# Nanobody swaps against a bacterial histidine kinase

The target is a bacterial histidine kinase, possibly a single domain of it: MSAKVILYVEDNEFNRKIVRDLLKRTKYELIEAHDGEAGVATAIEKKPDLILMDIQLPKISGMEAMRRIRSEESMAETPIIAITSFALSGDDVKAKEAGATAYLAKPYSPFDLLKAIRSLLPEA

Starting nanobody, numbered sequentially along the chain: QVQLQESGGGLVQPGGSLRLSCAASGFTFKIISSSWVRQAPGEGREWVSSIYSRSGVRWYADSVKGRFTIARDNVKNTLYLLMDSLKSDDTAVYYCAKLVYLPDGTVEFYWGQGTQVTVSS

Predicted structure:
Amino acid sequence: MSAKVILYVEDNEFNRKIVRDLLKRTKYELIEAHDGEAGVATAIEKKPDLILMDIQLPKISGMEAMRRIRSEESMAETPIIAITSFALSGDDVKAKEAGATAYLAKPYSPFDLLKAIRSLLPEA
Amino acid sequence: QVQLQESGGGLVQPGGSLRLSCAASGFTFKIISSSWVRQAPGEGREWVSSIYSRSGVRWYADSVKGRFTIARDNVKNTLYLLMDSLKSDDTAVYYCAKLVYLPDGTVEFYWGQGTQVTVSS
Repeated sequence: MSAKVILYVEDNEFNRKIVRDLLKRTKYELIEAHDGEAGVATAIEKKPDLILMDIQLPKISGMEAMRRIRSEESMAETPIIAITSFALSGDDVKAKEAGATAYLAKPYSPFDLLKAIRSLLPEA
Repeated sequence: QVQLQESGGGLVQPGGSLRLSCAASGFTFKIISSSWVRQAPGEGREWVSSIYSRSGVRWYADSVKGRFTIARDNVKNTLYLLMDSLKSDDTAVYYCAKLVYLPDGTVEFYWGQGTQVTVSS
């Protein structure tokens, strides 16, 4: 038995704290990255069981980060939940085309996030 | 070279069922995931369901959970969407889509032609 590891790629410290607090009441282990390039590097190095990917990131976008992660065969099927600005035409479709498994539009509730995570990665 | 062709759409009454099929040909690459996506009149596309080729992990949109089932037949190289308890809100063109792993180490996404599903009394 091993803890499930979630990588959260998000540049905003406030948003990271919200997710960190949400997940501390779960059995999931959270690791974090602060930009798209760090997100890709951490995903490849740590091989998390699920990735939460904010689309708007410094360095490279979340879209490009997902494409790079999917290009690693060992990460080809790892669930990725894209966190998108729904107001932009086709962002959810573009996220899925870039390799996202699911998406959440901002603003989202903590319940919606946790529900999305559990549907793709049951707690151990 | 890659072709995705949907079939099985049609007119059905509320509460009815349909099975959509997607035949894939020309794929010489590894398929990462296969998906169903729908587009209702005047609306954007909505991701309905996906299945991952290696792991078999399935994903469903909340709007279809418990009513739709994604499945595949690896012998026939065919993807299915079994739709039960259909509602008028399910009326849309349904597309098959696949994410593939190319030989050069990149990924690419392919769309089918679409099949119309109409739920009307």

All structures and binding outcomes here are computed, and none is measured experimentally.

## Mutant 1

Problem: The starting nanobody is the first reference. What does S34P/Y52L/R54K, spanning CDR1 and CDR2, do to it?

Solution: It is predicted to bind worse. No reliable pose emerges, so explanations are tentative. Leucine cannot keep Y52's side-chain hydrogen bonds to target R70 and T101, and proline might distort the backbone at binder position 34, which had no steady contact.

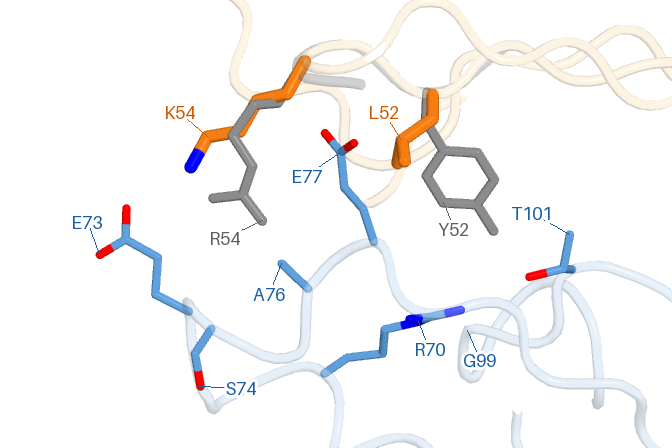
Y52L/R54K laid onto the reference pose, with old side chains gray, new ones orange and target residues, including R70, E77 and T101, blue. In every panel, a dashed line is a polar contact in that particular model; some don't hold up in repeat predictions, and the text doesn't count them.

## Mutant 2

Problem: How does S55D/F109Q, in CDR2 and CDR3, compare with the reference?

Solution: Predicted binding is worse. The pose is uncertain, but S55 originally hydrogen-bonds to target E77, which aspartate could repel. Glutamine also replaces a ring resting against target E97, so either swap may contribute.

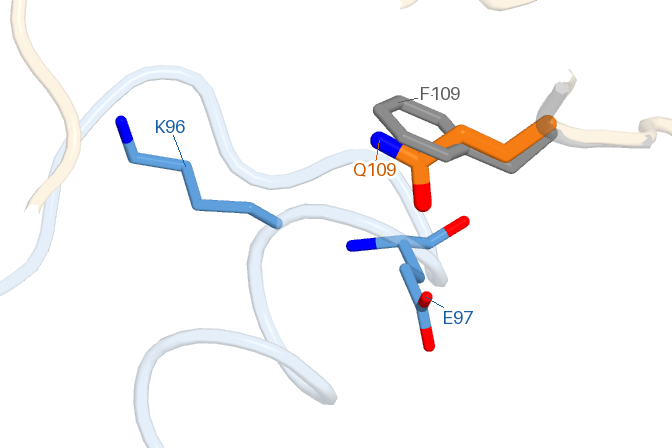
F109Q overlaid on the reference pose beside target K96 and E97.

## Mutant 3

Problem: What follows from K30R alone, in CDR1?

Solution: The mutant is predicted to bind about as well. Arginine preserves lysine's salt bridge to target E73, suggesting that either positive side chain serves. Binder S53 loses its backbone hydrogen bond to target E77, and the swap is set aside.

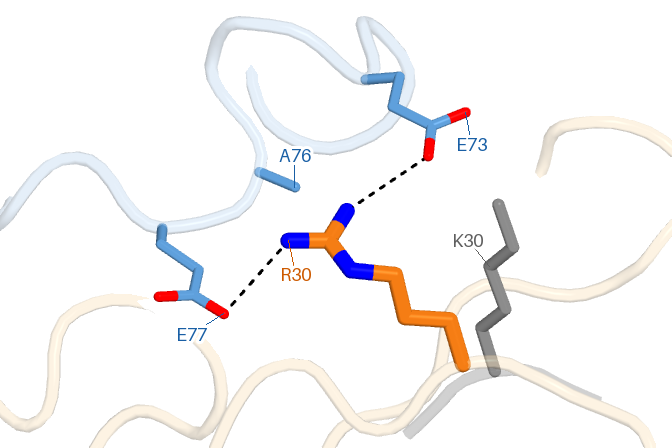
K30R with target E73, A76 and E77.

## Mutant 4

Problem: How does S55T/F109V fare?

Solution: This pair is predicted to bind worse. Without a dependable pose, one can only suggest that branched threonine fits poorly beside target E77, or that valine is too short to cover target E97.

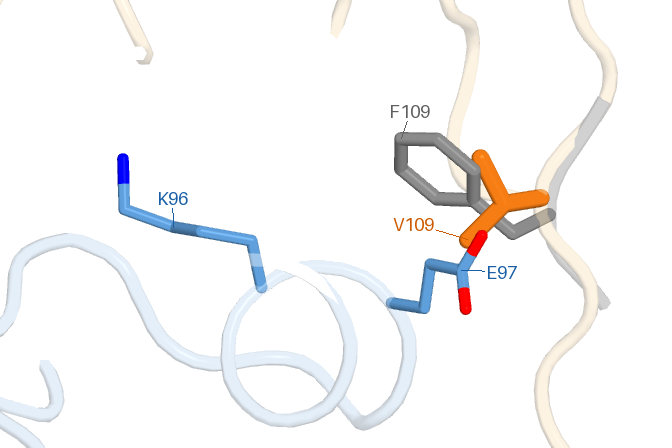
F109V placed on the reference pose near target K96 and E97.

## Mutant 5

Problem: What is the effect of Y101R in CDR3?

Solution: It is predicted to bind far better and becomes the reference. Arginine lies against target S71 and E73 as tyrosine did, although the hydrogen bonds from binder Y101 and G105 to target S71 disappear. Binder W59 shifts from target A102 to T101, hydrogen-bonding to its backbone. A positive charge plausibly suits the acidic target loop around E73, though no salt bridge from arginine appears in this model.

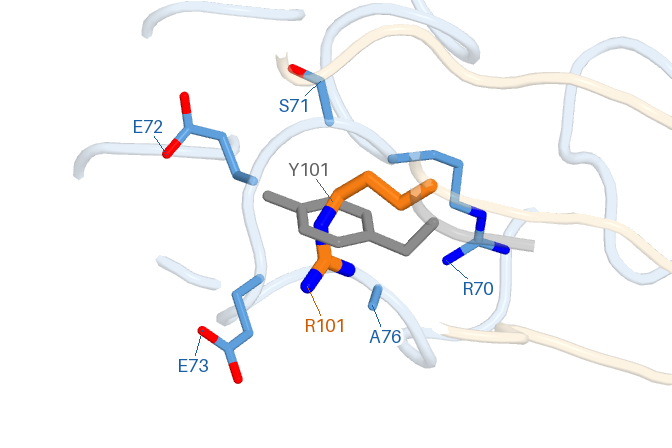
Y101R with target R70, S71, E72 and E73.

## Mutant 6

Problem: With binder R101 in place, what does I32T/F109M do?

Solution: Predicted binding is essentially unchanged, and the reference stays. In CDR1, threonine still touches target A76. Methionine keeps phenylalanine's contact with target E97 but not K96, suggesting that a ring is not essential here.

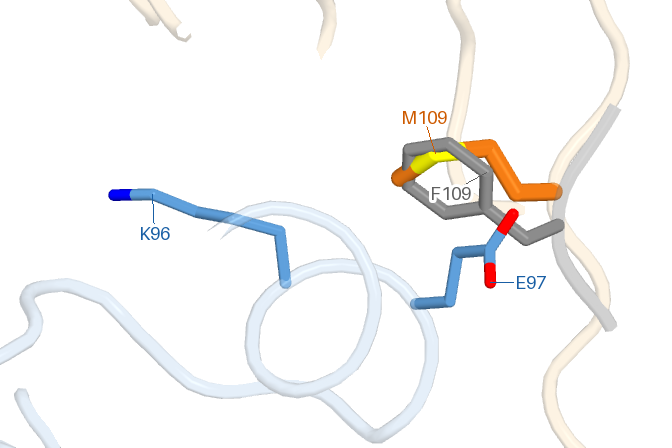
F109M beside target K96 and E97.

## Mutant 7

Problem: F109Y adds a hydroxyl to the CDR3 ring. What happens?

Solution: The mutant is predicted to bind far worse. Tyrosine stays against target E97 but leaves K96, while binder W59 loses its packing and hydrogen bond with target T101. Methionine also gave up target K96, so the disturbance at binder W59 seems the likelier explanation.

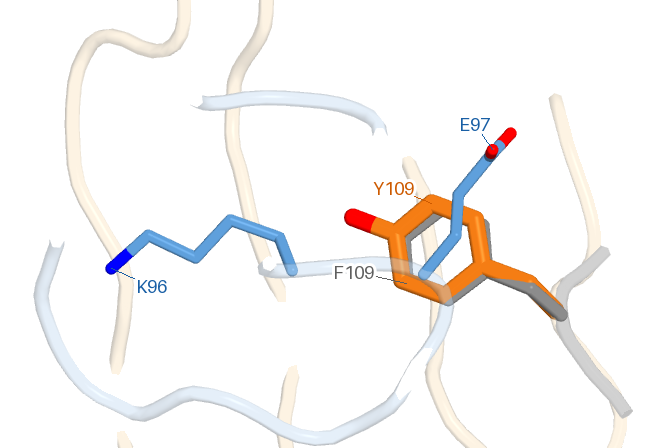
F109Y beside target K96 and E97.

## Mutant 8

Problem: How does S55E/R101H/F109Y compare?

Solution: Far worse binding is predicted. The model settles on no trustworthy pose. F109Y is already unfavorable alone, histidine largely removes the charge near target E73, and glutamate may repel target E77, but their shares cannot be separated.

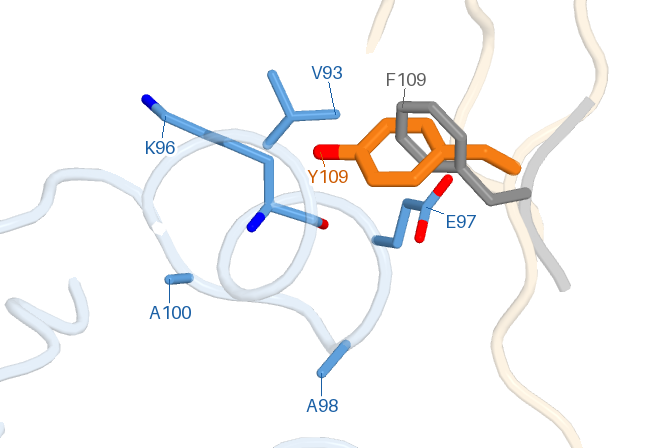
F109Y overlaid on the reference pose near target V93, K96 and E97.

## Mutant 9

Problem: K30R/S53D/L99M alters each CDR. What is the result?

Solution: The combination is predicted to bind better and becomes the reference. Binder R30 now forms salt bridges with both target E73 and E77, while M99 only grazes the target. Binder D53 trades a backbone hydrogen bond for a like-charge approach to target E77.

Elsewhere, binder W47, R54 and W59 gain packing on target V93, E77 and K96 respectively, while binder Y52 and W59 lose hydrogen bonds. The added bridge and packing may outweigh these costs, but K30R alone was neutral, so no single swap earns the credit.

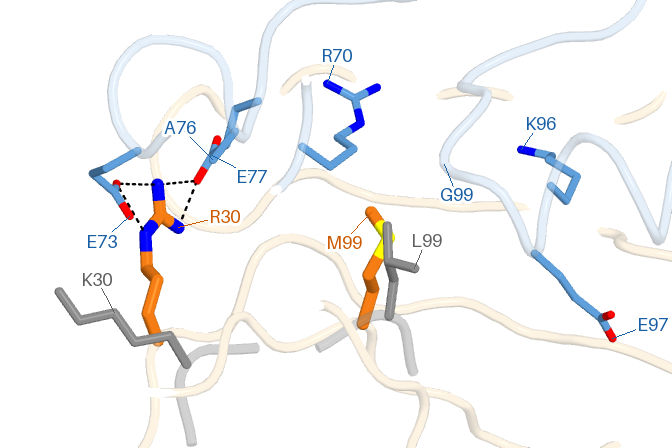
K30R/L99M with target R70, E73, E77 and G99.

## Mutant 10

Problem: V57L/F109W enlarges side chains in CDR2 and CDR3. How does it fare?

Solution: Predicted binding is better, and both swaps enter the reference. Valine only brushed target L120, whereas leucine nestles against both P79 and L120. Tryptophan keeps the packing on target E97 and hydrogen-bonds to its backbone, which phenylalanine's ring cannot do. Binder W59 also reaches target L120, and binder D53 no longer crowds target E77's charge. Either swap, or both, could be responsible.

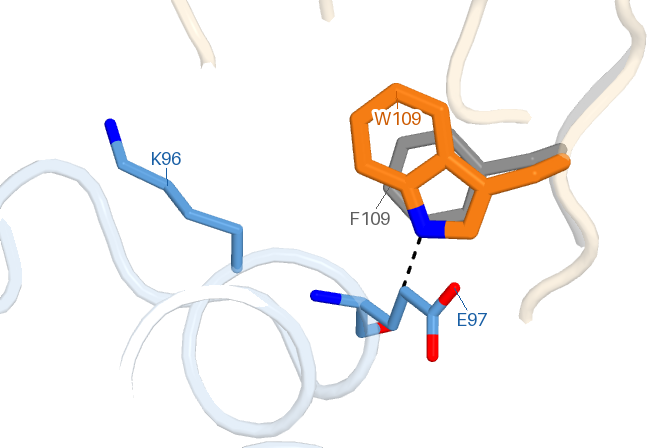
F109W beside target K96 and E97.

## Mutant 11

Problem: What does R30Q/Y52T do?

Solution: It is predicted to bind far worse. Glutamine forfeits the salt bridges to target E73 and E77. Threonine still touches target E77 but lacks the hydrogen bonds to target R70 and T101 that tyrosine makes in this reference. Binder R54 and R101 also lose the salt bridges they now have with target E73, suggesting a wider loosening.

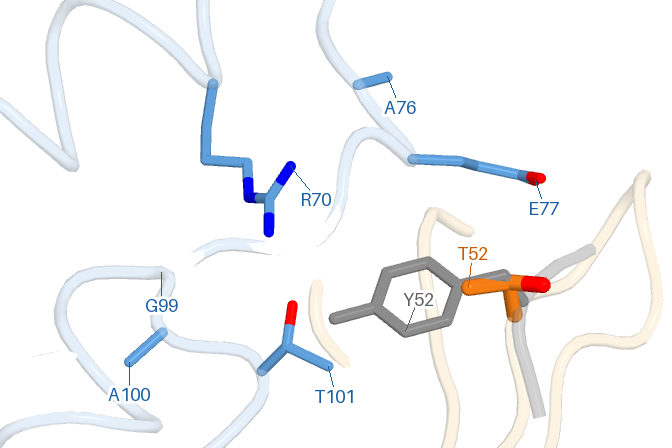
Y52T with target R70, E77 and T101.

## Mutant 12

Problem: What is the effect of W59N in CDR2?

Solution: This swap is predicted to bind worse. Asparagine hydrogen-bonds to the backbone of target T101 but gives up tryptophan's packing across target K96, T101, A102 and L120. New contacts from binder W109 and W111 apparently cannot replace that broad coverage.

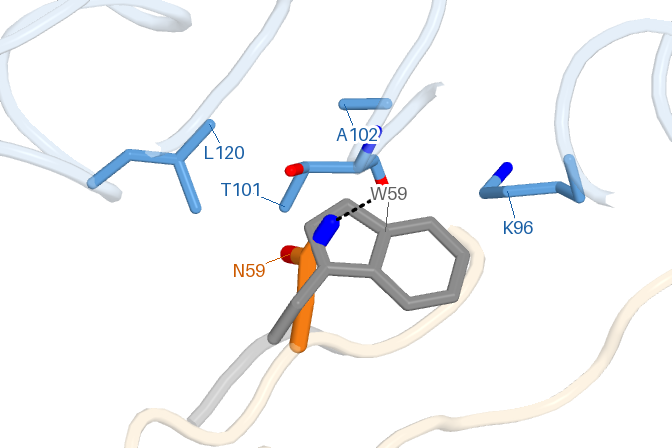
W59N with target K96, T101, A102 and L120.

## Mutant 13

Problem: How does R54K/E108K compare?

Solution: Predicted binding stays about level, and neither swap is kept. Binder K54 reproduces arginine's salt bridge to target E73, along with its packing and backbone hydrogen bond to target E77. CDR3 position 108 has no steady contact with either charge, which probably explains its tolerance.

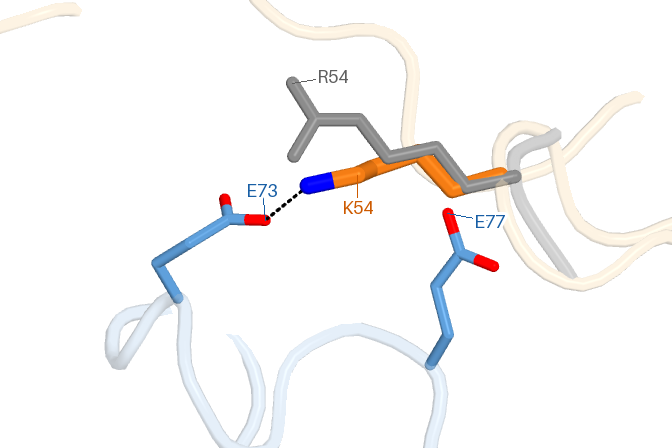
R54K beside target E73 and E77.

## Mutant 14

Problem: What follows from the neighboring swaps Y52N/D53N?

Solution: The mutant is predicted to bind far worse. Its pose is unresolved. Binder D53 hardly meets the target in the reference, so suspicion falls on losing tyrosine's reach to target R70 and T101.

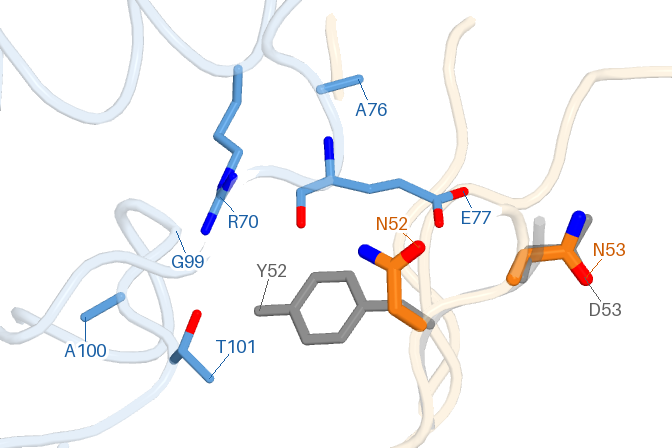
Y52N/D53N laid onto the reference pose near target R70, E77 and T101.

## Mutant 15

Problem: What does Y52H do on its own?

Solution: Far worse binding is predicted. No pose is convincing, but this swap isolates binder position 52. Histidine is aromatic and polar, yet presumably too short to match tyrosine's combination of packing and hydrogen bonds.

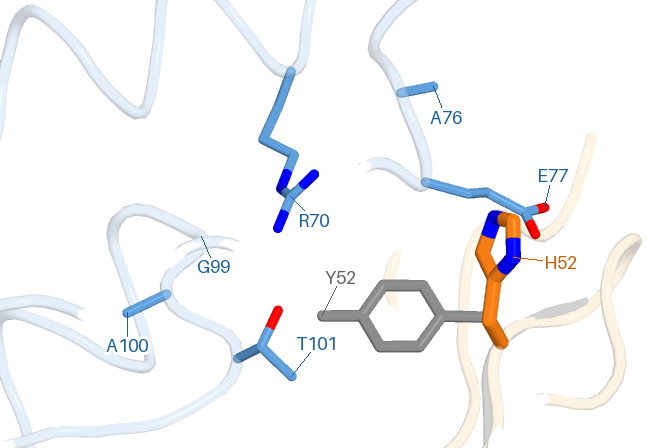
Y52H laid onto the reference pose near target R70, E77 and T101.

## Mutant 16

Problem: How does R54L/S55G/W109L fare?

Solution: It is predicted to bind far worse. The binder cannot be placed reliably. The swaps remove side chains that bond to target E73, E77 and the E97 backbone respectively, and any of these losses could matter.

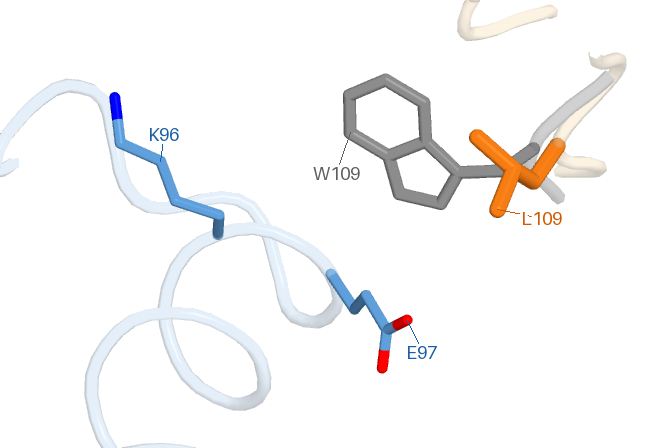
W109L overlaid on the reference pose beside target K96 and E97.

## What this target wants

The best design is mutant 10, which carries K30R/S53D/V57L/L99M/Y101R/F109W. It has a confidently modelled interface and is predicted to bind far better than the start.

Its sequence: QVQLQESGGGLVQPGGSLRLSCAASGFTFRIISSSWVRQAPGEGREWVSSIYDRSGLRWYADSVKGRFTIARDNVKNTLYLLMDSLKSDDTAVYYCAKMVRLPDGTVEWYWGQGTQVTVSS

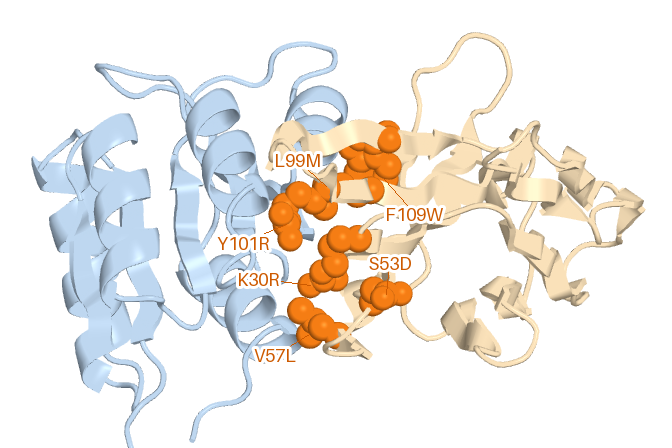
The final complex, with the target pale blue, the binder pale orange and side chains that differ from the start as orange spheres.

The predictions favor positive side chains at binder positions 30, 54 and 101, facing the target loop that carries E73 and E77. Arginine at 101 has the clearest support, while lysine appears adequate at 54. Beside these charges, they favor binder Y52, reaching target R70 and T101, and the small S55, bonding to target E77.

For packing, they favor binder W59 spread across target K96, T101, A102 and L120. Binder L57 and W109 are supported as a pair, the former against target P79 and L120, the latter against the helix residue E97.

The predictions argue against shortening binder Y52 or W59 and against tyrosine at 109. Replacing S55 or removing the positive charges also looks unfavorable, though those swaps appear only in combination with others.